Substitutions in a minibinder designed against a DUF2237 domain-containing protein

Target sequence: MPFHPDPKINGLNVLGEPLASCCFSPITGYFRNGFCHTATTDLGQHTVCAEMTSEFLNFSQKVGNDLITPLPEHGFPGLQPGDFWCLCVTRWVEAYQNDMAPRVKLQACHQAVLAYVPLDLLMEYAV

Starting binder, 89 residues: QSLRQLYNEAVRLFRAGDFEGALRTARKVLDRFLADTLRQFRFFPRAAREARRLYEELTRRAEEADRRGDEEGAKEAASEAIAFQLANQ

Here is the predicted structure of the unmutated complex.
Amino acid sequence: MPFHPDPKINGLNVLGEPLASCCFSPITGYFRNGFCHTATTDLGQHTVCAEMTSEFLNFSQKVGNDLITPLPEHGFPGLQPGDFWCLCVTRWVEAYQNDMAPRVKLQACHQAVLAYVPLDLLMEYAV
Amino acid sequence: QSLRQLYNEAVRLFRAGDFEGALRTARKVLDRFLADTLRQFRFFPRAAREARRLYEELTRRAEEADRRGDEEGAKEAASEAIAFQLANQ
């Protein structure tokens, strides 16, 4: 796993509140700390805390972001429906453009996502 | 067959002693890595450029490993491509 041990940055979520945790089991986030924190090194901007469904997972696998298949040598167990995951903003937008966007936990979505997705759109997908 | 499934196949072939198959499949992983990653970052030029640089480096290392018969080196190059993708999912 290509981590840089950057300090966690307390950030605001899309609602202007302190960023809430996304998921610890499976542990998610660019820093694998359970939060959708981001940094300049986070090329994909893992800022969208999204709820996994069978439909989304199958779509995501089909378009090249396979979240289902385990990678034992890299400690990635594969995701299941019901899991939450800090998804790259590009992957959420791709899903939205294909009518496949998963629901999101607004409190756990980092405010940086607002440069790409308006809040009122994210609110339509709130869990 | 996803990129991750293709990588797991390369690992299986390596463990089974089918080293020619493992090398061939690891090279497919690198090519699929570039295609998938450029699609993901089509609107993110800096990220796309970094992914292309990594692909070129890993391909060069895999070709050298192939010439030496270094099966572990080729698998490790494919593994680094997977690690980059995992850090950007």
């Amino acid at each position: 796993m290509p981590f840089h041990p950057d300090p966690k940055i307390n950030g605001l979520n899309v609602l202007g509140e302190p960023l809430a945790s996304c998921c610890f089991s499976p542990i998610t986030g660019y820093f694998r700390n359970g939060f959708c924190h981001t940094a300049t090194t986070d090329l994909g901007q893992h800022t969208v805390c999204a709820e996994m469904t069978s439909e989304f997972l199958n779509f995501s696998q089909k378009v090249g972001n396979d979240l289902i298949t385990p990678l034992p040598e890299h400690g990635f167990p594969g995701l299941q429906p019901g899991d939450f995951w800090c998804l790259c903003v590009t992957r959420w937008v791709e899903a939205y453009q294909n009518d496949m966007a998963p629901r999101v936990k607004l409190q756990a979505c980092h405010q940086a996502v607002l440069a790409y997705v308006p809040l009122d759109l994210l609110m339509e997908y709130a869990v | 067959q996803s990129l991750r499934q293709l990588y797991n196949e390369a690992v299986r072939l390596f463990r089974a002693g089918d080293f020619e198959g493992a090398l061939r499949t690891a090279r497919k992983v690198l090519d699929r890595f570039l295609a998938d990653t450029l699609r993901q970052f089509r609107f993110f030029p800096r990220a796309a450029r970094e992914a292309r640089r990594l692909y070129e480096e890993l391909t060069r290392r895999a070709e050298e490993a192939d010439r030496r018969g270094d099966e572990e080196g080729a698998k490790e190059a494919a593994s680094e491509a997977i690690a980059f993708q995992l850090a950007n999912q």

In the starting model, the binder's first and fourth helices met the target stretch from Asp66 to Phe76, which offered both greasy and polar side chains. The middle of the binder faced target Leu43, Thr90, Arg91 and Tyr116. All structures and binding effects here were computed, and none was checked by experiment. Each trial was built on and compared with the incumbent, the best design up to then. Substitutions always refer to binder residues.

1. Ala87→Tyr, in helix 4, came out far behind in the prediction. The alanine's backbone had hydrogen-bonded to target His46, whereas the variant could not be placed reliably on the target. A rigid aromatic ring may have been hard to accommodate there.

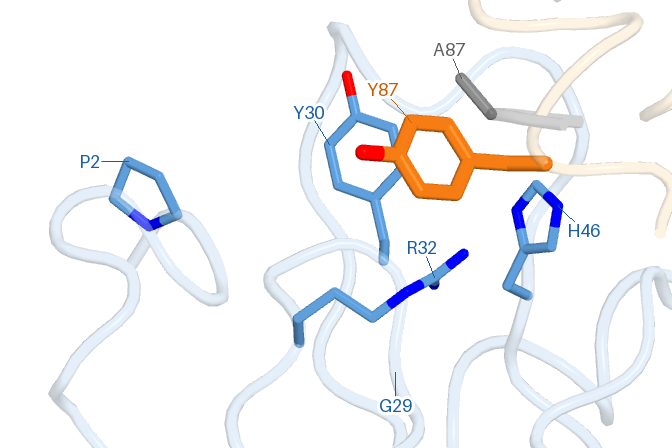
Ala87→Tyr near target Tyr30, Arg32 and His46, with the old side chain gray, the new one orange and target residues blue. The close-ups each come from a single predicted structure, whose polar contacts are dashed; only those that persist from model to model count as bonds in the text.

2. Val29→Ile with Ala47→Gly ranked much worse, leaving no trustworthy binding geometry. Val29 in helix 2 had made no consistent target contact, while Ala47 in helix 3 had rested against target Leu43. The pairing left it unclear which change was responsible.

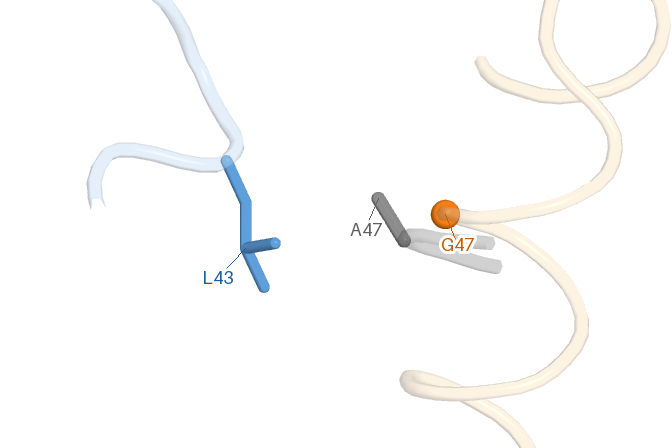
Ala47→Gly beside target Leu43, with the variant overlaid on the earlier pose.

3. Arg4→Tyr with Ala87→Arg made the modelled interaction much stronger. In helix 1, Tyr4 gave up arginine's hydrogen bond to the backbone of target Asp66, but kept the packing on Asp66, Thr69 and Leu71 and also reached Phe76. Arg87 retained the backbone bond to target His46 and added packing on Tyr30. A ring plausibly suited the first patch and a flexible chain the second, though their shares of the gain were not separated. Both were carried forward.

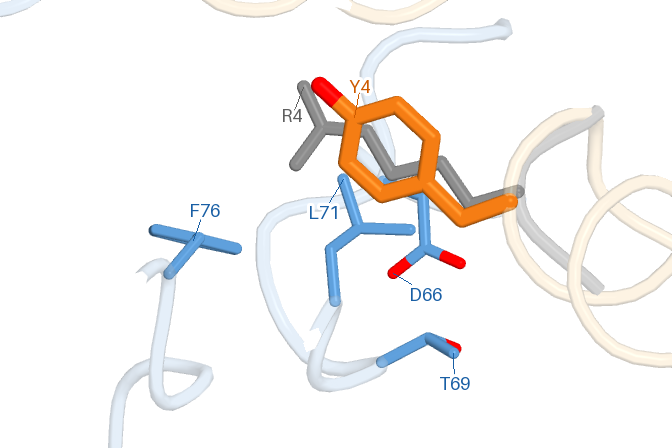
Arg4→Tyr among target Asp66, Thr69, Leu71 and Phe76.

4. Gln85→Met, in helix 4, was predicted to be tolerated, with essentially no change in rank. Glutamine had only grazed target Gly64 and Asn65, and methionine grazed just Gly64, suggesting a peripheral position. The incumbent stayed.

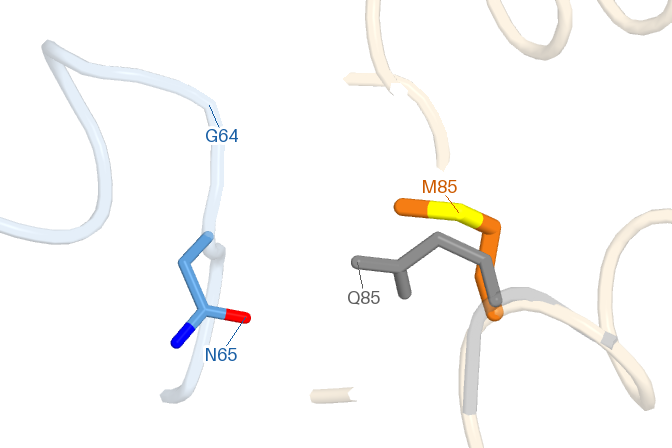
Gln85→Met next to target Gly64 and Asn65.

5. Glu50→Ile with Gln85→Val ranked worse. Ile50 in helix 3 turned a glancing contact with target Leu43 into real packing, while Val85 lost touch with the target. Binder Gln89 also traded its hydrogen bond to target Arg32 for one to the Asp66 backbone. Both new residues are β-branched and relatively poor helix formers, which may have outweighed the added packing.

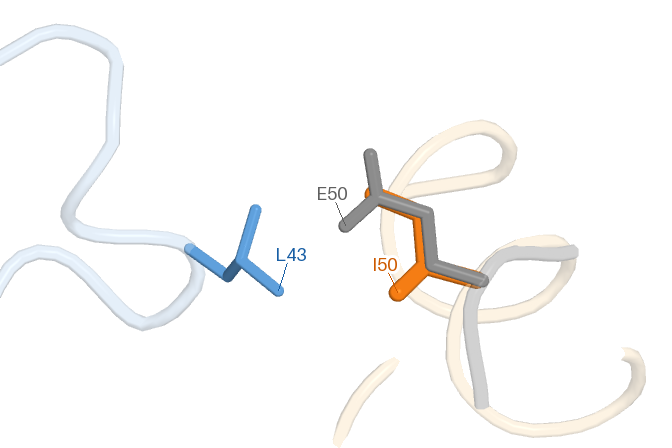
Glu50→Ile beside target Leu43.

6. Tyr7→Lys with Gln89→Tyr was predicted to be severely damaging, and no dependable complex emerged. Tyr7 in helix 1 had hydrogen-bonded to target Glu73 and packed on His74. The terminal Gln89 had bonded to target Arg32 and Asn65 while lying against Leu67 and Phe76. Disturbing either set of contacts could have caused the drop.

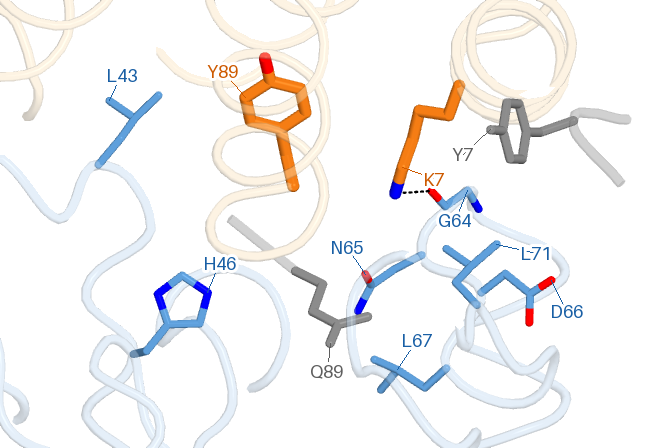
Gln89→Tyr and Tyr7→Lys, with target residues including His46, Asn65, Leu67 and Leu71.

7. Ala83→Tyr with Gln89→Trp fell far behind in the prediction, again without a credible pose. Ala83 in helix 4 had only brushed target His74, and tryptophan replaced the well-connected terminal glutamine. Crowding was a possible cause, but neither aromatic at position 89 was tried alone.

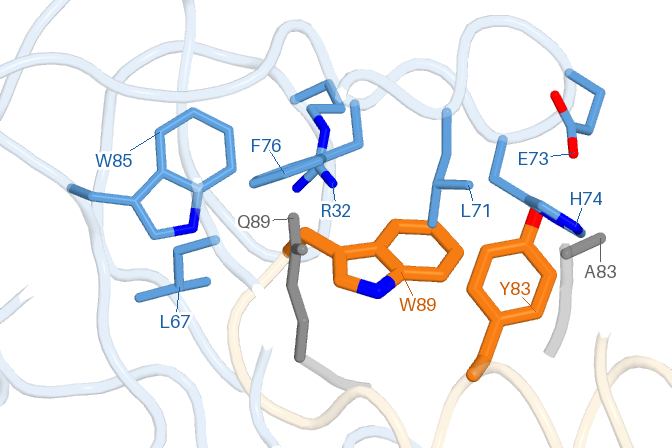
Gln89→Trp and Ala83→Tyr, with target residues including Leu67, His74, Phe76 and Trp85.

8. With Tyr4→Arg and Phe44→Arg, the modelled interaction got weaker. Restoring Arg4 recovered the bond to the target Asp66 backbone but lost Phe76. In the loop after helix 2, Arg44 exchanged packing on target Thr90 for a hydrogen bond to the Leu43 backbone. The new polar bonds apparently did not make up for the lost aromatic packing.

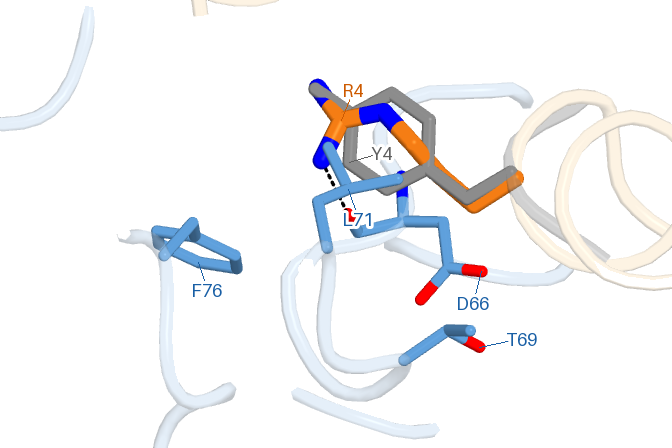
Tyr4→Arg among target Asp66, Thr69, Leu71 and Phe76.

9. Phe41→Ile with Glu50→Leu ranked far worse, and the binder's placement became uncertain. Phe41 in helix 2 had packed on target Leu43, which Glu50 had only skimmed. Both replacements were hydrophobic, so greasiness alone was evidently not enough around this leucine.

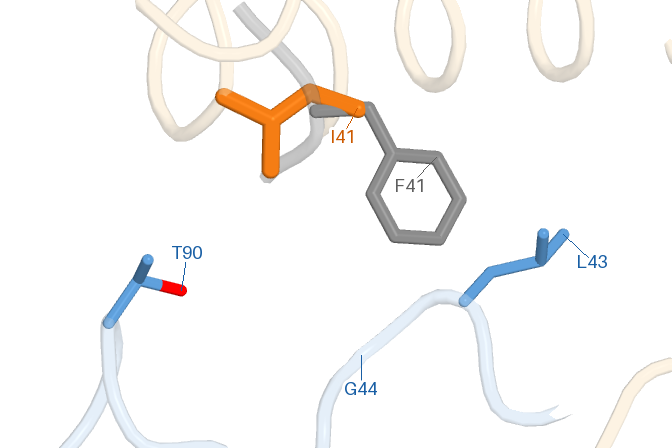
Phe41→Ile near target Leu43, Gly44 and Thr90, with the variant overlaid on the earlier pose.

10. Asn88→Ala, at the end of helix 4, was predicted to be highly damaging and gave no reliable pose. The asparagine had made only light contacts with target Leu43, Gly44, His46 and Cys88, which did not explain so large a loss. Its amide may have helped shape the binder's tail.

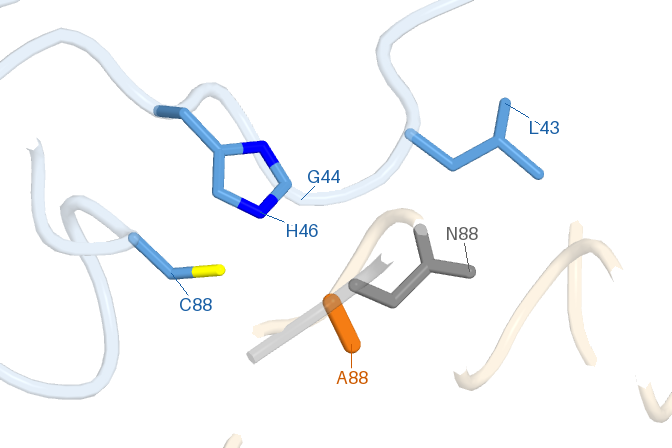
Asn88→Ala near target Leu43, Gly44, His46 and Cys88.

11. Tyr4→Met came out behind in the prediction. Methionine still packed on target Asp66, Thr69 and Leu71 but missed Phe76. Binder Lys75 also lost its salt bridge to target Glu73, and binder Ile82 its packing on Leu71. As a lone substitution, this showed that tyrosine was favored here, probably for filling the patch more completely.

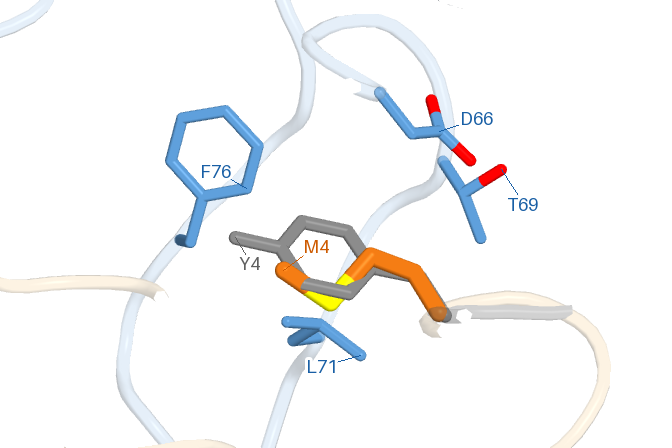
Tyr4→Met among target Asp66, Thr69, Leu71 and Phe76.

12. Arg39→His, in helix 2, was predicted to be advantageous. Arginine had formed a salt bridge with target Glu94 and a hydrogen bond to the Val63 backbone, but sat close to the like-charged target Arg91. The shorter, mostly neutral histidine hydrogen-bonded to Glu94 and presumably eased that repulsion. This design became the incumbent.

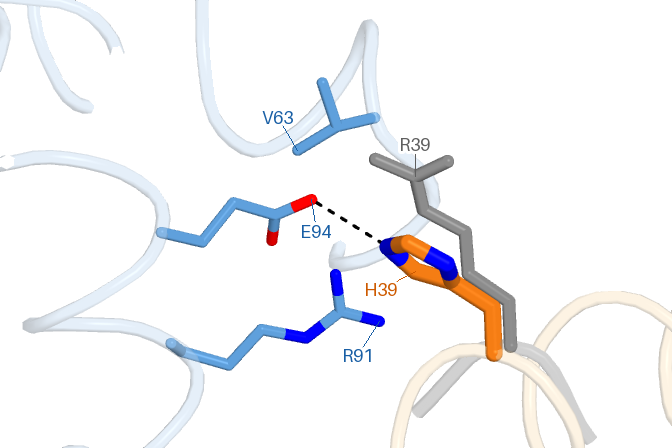
Arg39→His near target Val63, Arg91 and Glu94.

13. Tyr4→Val with Asp36→Glu ranked much worse. Like arginine and methionine, valine failed to reach target Phe76, while Glu36 in helix 2 packed on target Gly64 just as aspartate had. The visible loss pointed to position 4, although the glutamate could also have contributed.

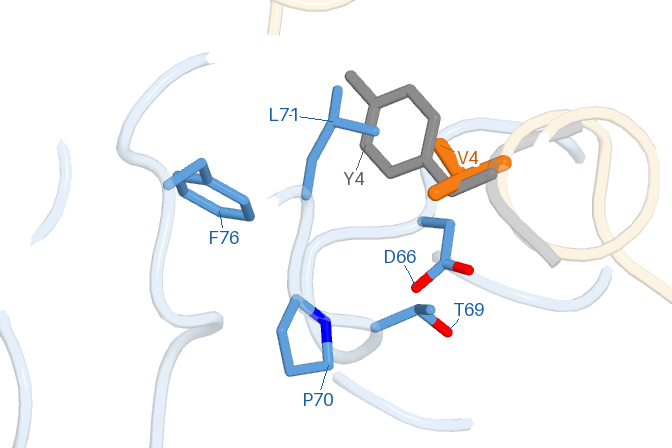
Tyr4→Val among target Asp66, Thr69, Pro70, Leu71 and Phe76.

14. Gln40→Arg with Phe44→Trp weakened the modelled interaction. Replacing a lightly engaged glutamine in helix 2, Arg40 packed on target Cys88 and hydrogen-bonded to Thr90, but put positive charge back beside Arg91. Trp44 kept target Thr90 and lost Tyr116, and binder His39 no longer bonded to target Glu94. Repulsion, a poorer ring fit or both could have been responsible.

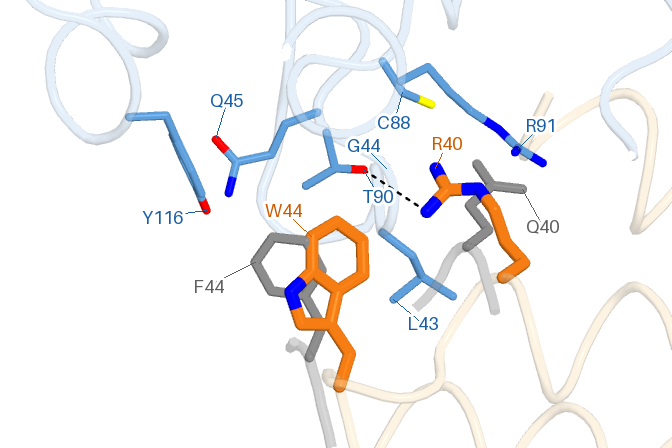
Phe44→Trp and Gln40→Arg, with target residues including Cys88, Thr90, Arg91 and Tyr116.

15. Tyr4→Leu with Gln85→Ser came out about level in the prediction, so the incumbent remained. Leucine preserved tyrosine's packing partners, including target Phe76, and serine gave up only faint contacts with target Gly64 and Asn65. This suggested that reaching Phe76 mattered more than having an aromatic ring.

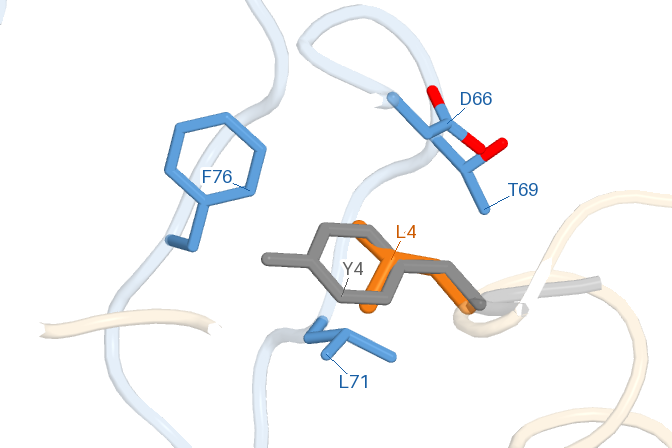
Tyr4→Leu among target Asp66, Thr69, Leu71 and Phe76.

16. Ser2→Thr with Ala47→Gly ranked better. Just ahead of helix 1, Thr2 kept serine's hydrogen bond and packing with target Asp66 and added packing on Gln61, plausibly through its extra methyl group. Gly47 largely withdrew from target Leu43, while binder Arg46 gained contact with that leucine and bonded to the target Thr40 backbone. Both substitutions were kept, with neither individually credited. The result also cast some suspicion on Val29→Ile in trial 2, although the background differed.

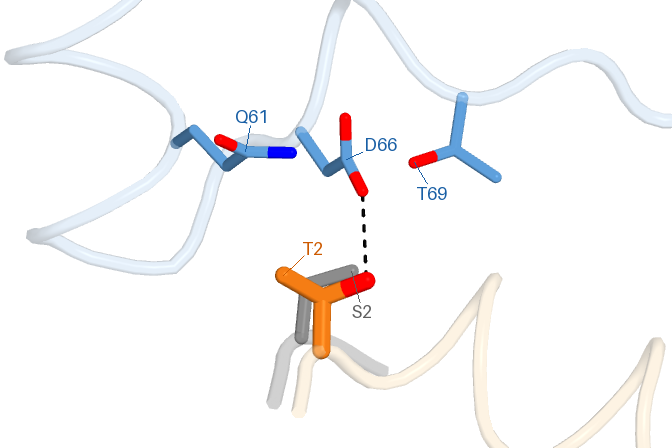
Ser2→Thr near target Gln61, Asp66 and Thr69.

17. Phe43→Tyr with Glu63→Asp came out far behind in the prediction. In the loop after helix 2, Tyr43 lost phenylalanine's faint contact with target Thr90, and position 63 in helix 3 had no lasting target contact either way. Binder Gln89 lost its hold on target Asn65 and Phe76, and binder Gln40 its packing on Arg91, hinting at an indirect effect.

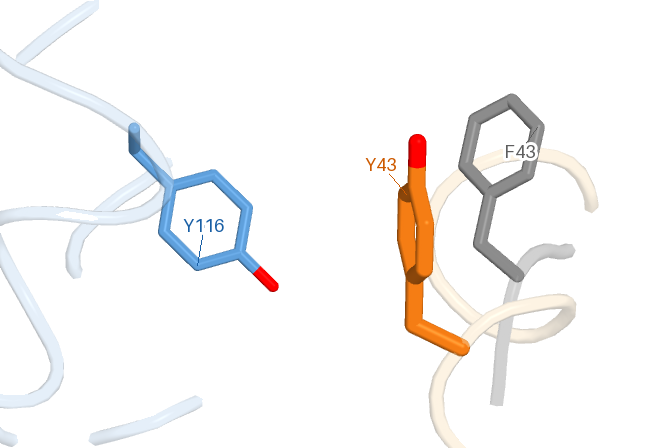
Phe43→Tyr near target Tyr116, with the old binder overlaid on the new pose.

18. Glu63→Asp alone was predicted to be very damaging, with no convincing pose. Interface contacts offered no explanation, since the glutamate had no steady ones. Aspartate is shorter and a weaker helix former, so it may have unsettled the binder's fold. This change could have sufficed for the drop in trial 17.

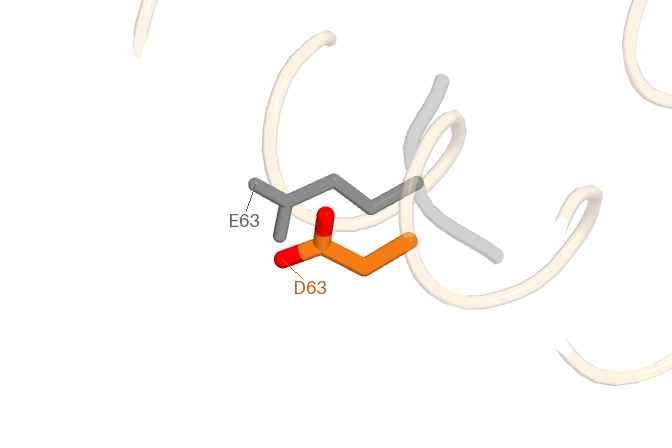
Glu63→Asp overlaid on the earlier pose, with no target residue close enough to show.

The best design came from trial 16 and carried Ser2→Thr, Arg4→Tyr, Arg39→His, Ala47→Gly and Ala87→Arg. It ranked far better than the start, with a confidently predicted interface.

Final sequence: QTLYQLYNEAVRLFRAGDFEGALRTARKVLDRFLADTLHQFRFFPRGAREARRLYEELTRRAEEADRRGDEEGAKEAASEAIAFQLRNQ

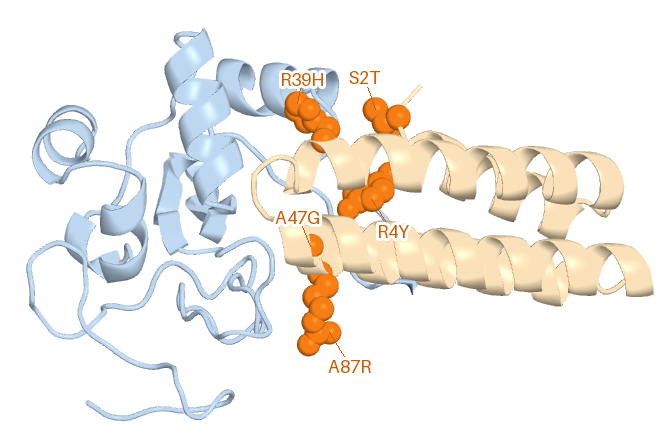
The final complex, with the target pale blue, the binder pale orange and side chains changed from the start as orange spheres.

Overall, the predictions favored covering target Leu71, His74 and Phe76 with hydrophobic side chains: tyrosine or leucine at binder position 4, alongside Tyr7, Ile82 and Leu86. Polar contacts surrounded this patch, with binder Thr2 bonding to target Asp66 and binder Arg15 and Lys75 pairing with Glu73. At the binder's tail, the favored combination was Arg87 against target Tyr30, followed by Asn88 and Gln89.

Beside target Arg91, the models preferred neutral hydrogen bonders, His39 and Gln40, although binder Arg42 could still pair with target Glu94. The best design also kept binder Phe41 on target Leu43 and binder Phe44 on Thr90 and Tyr116. The clearest binder changes to avoid, according to the predictions, were tyrosine at 87, alanine at 88, aspartate at 63 and side chains at 4 that missed Phe76. Aromatics at 89 and branched hydrophobics at 50 also fared poorly, but were only tried alongside other substitutions.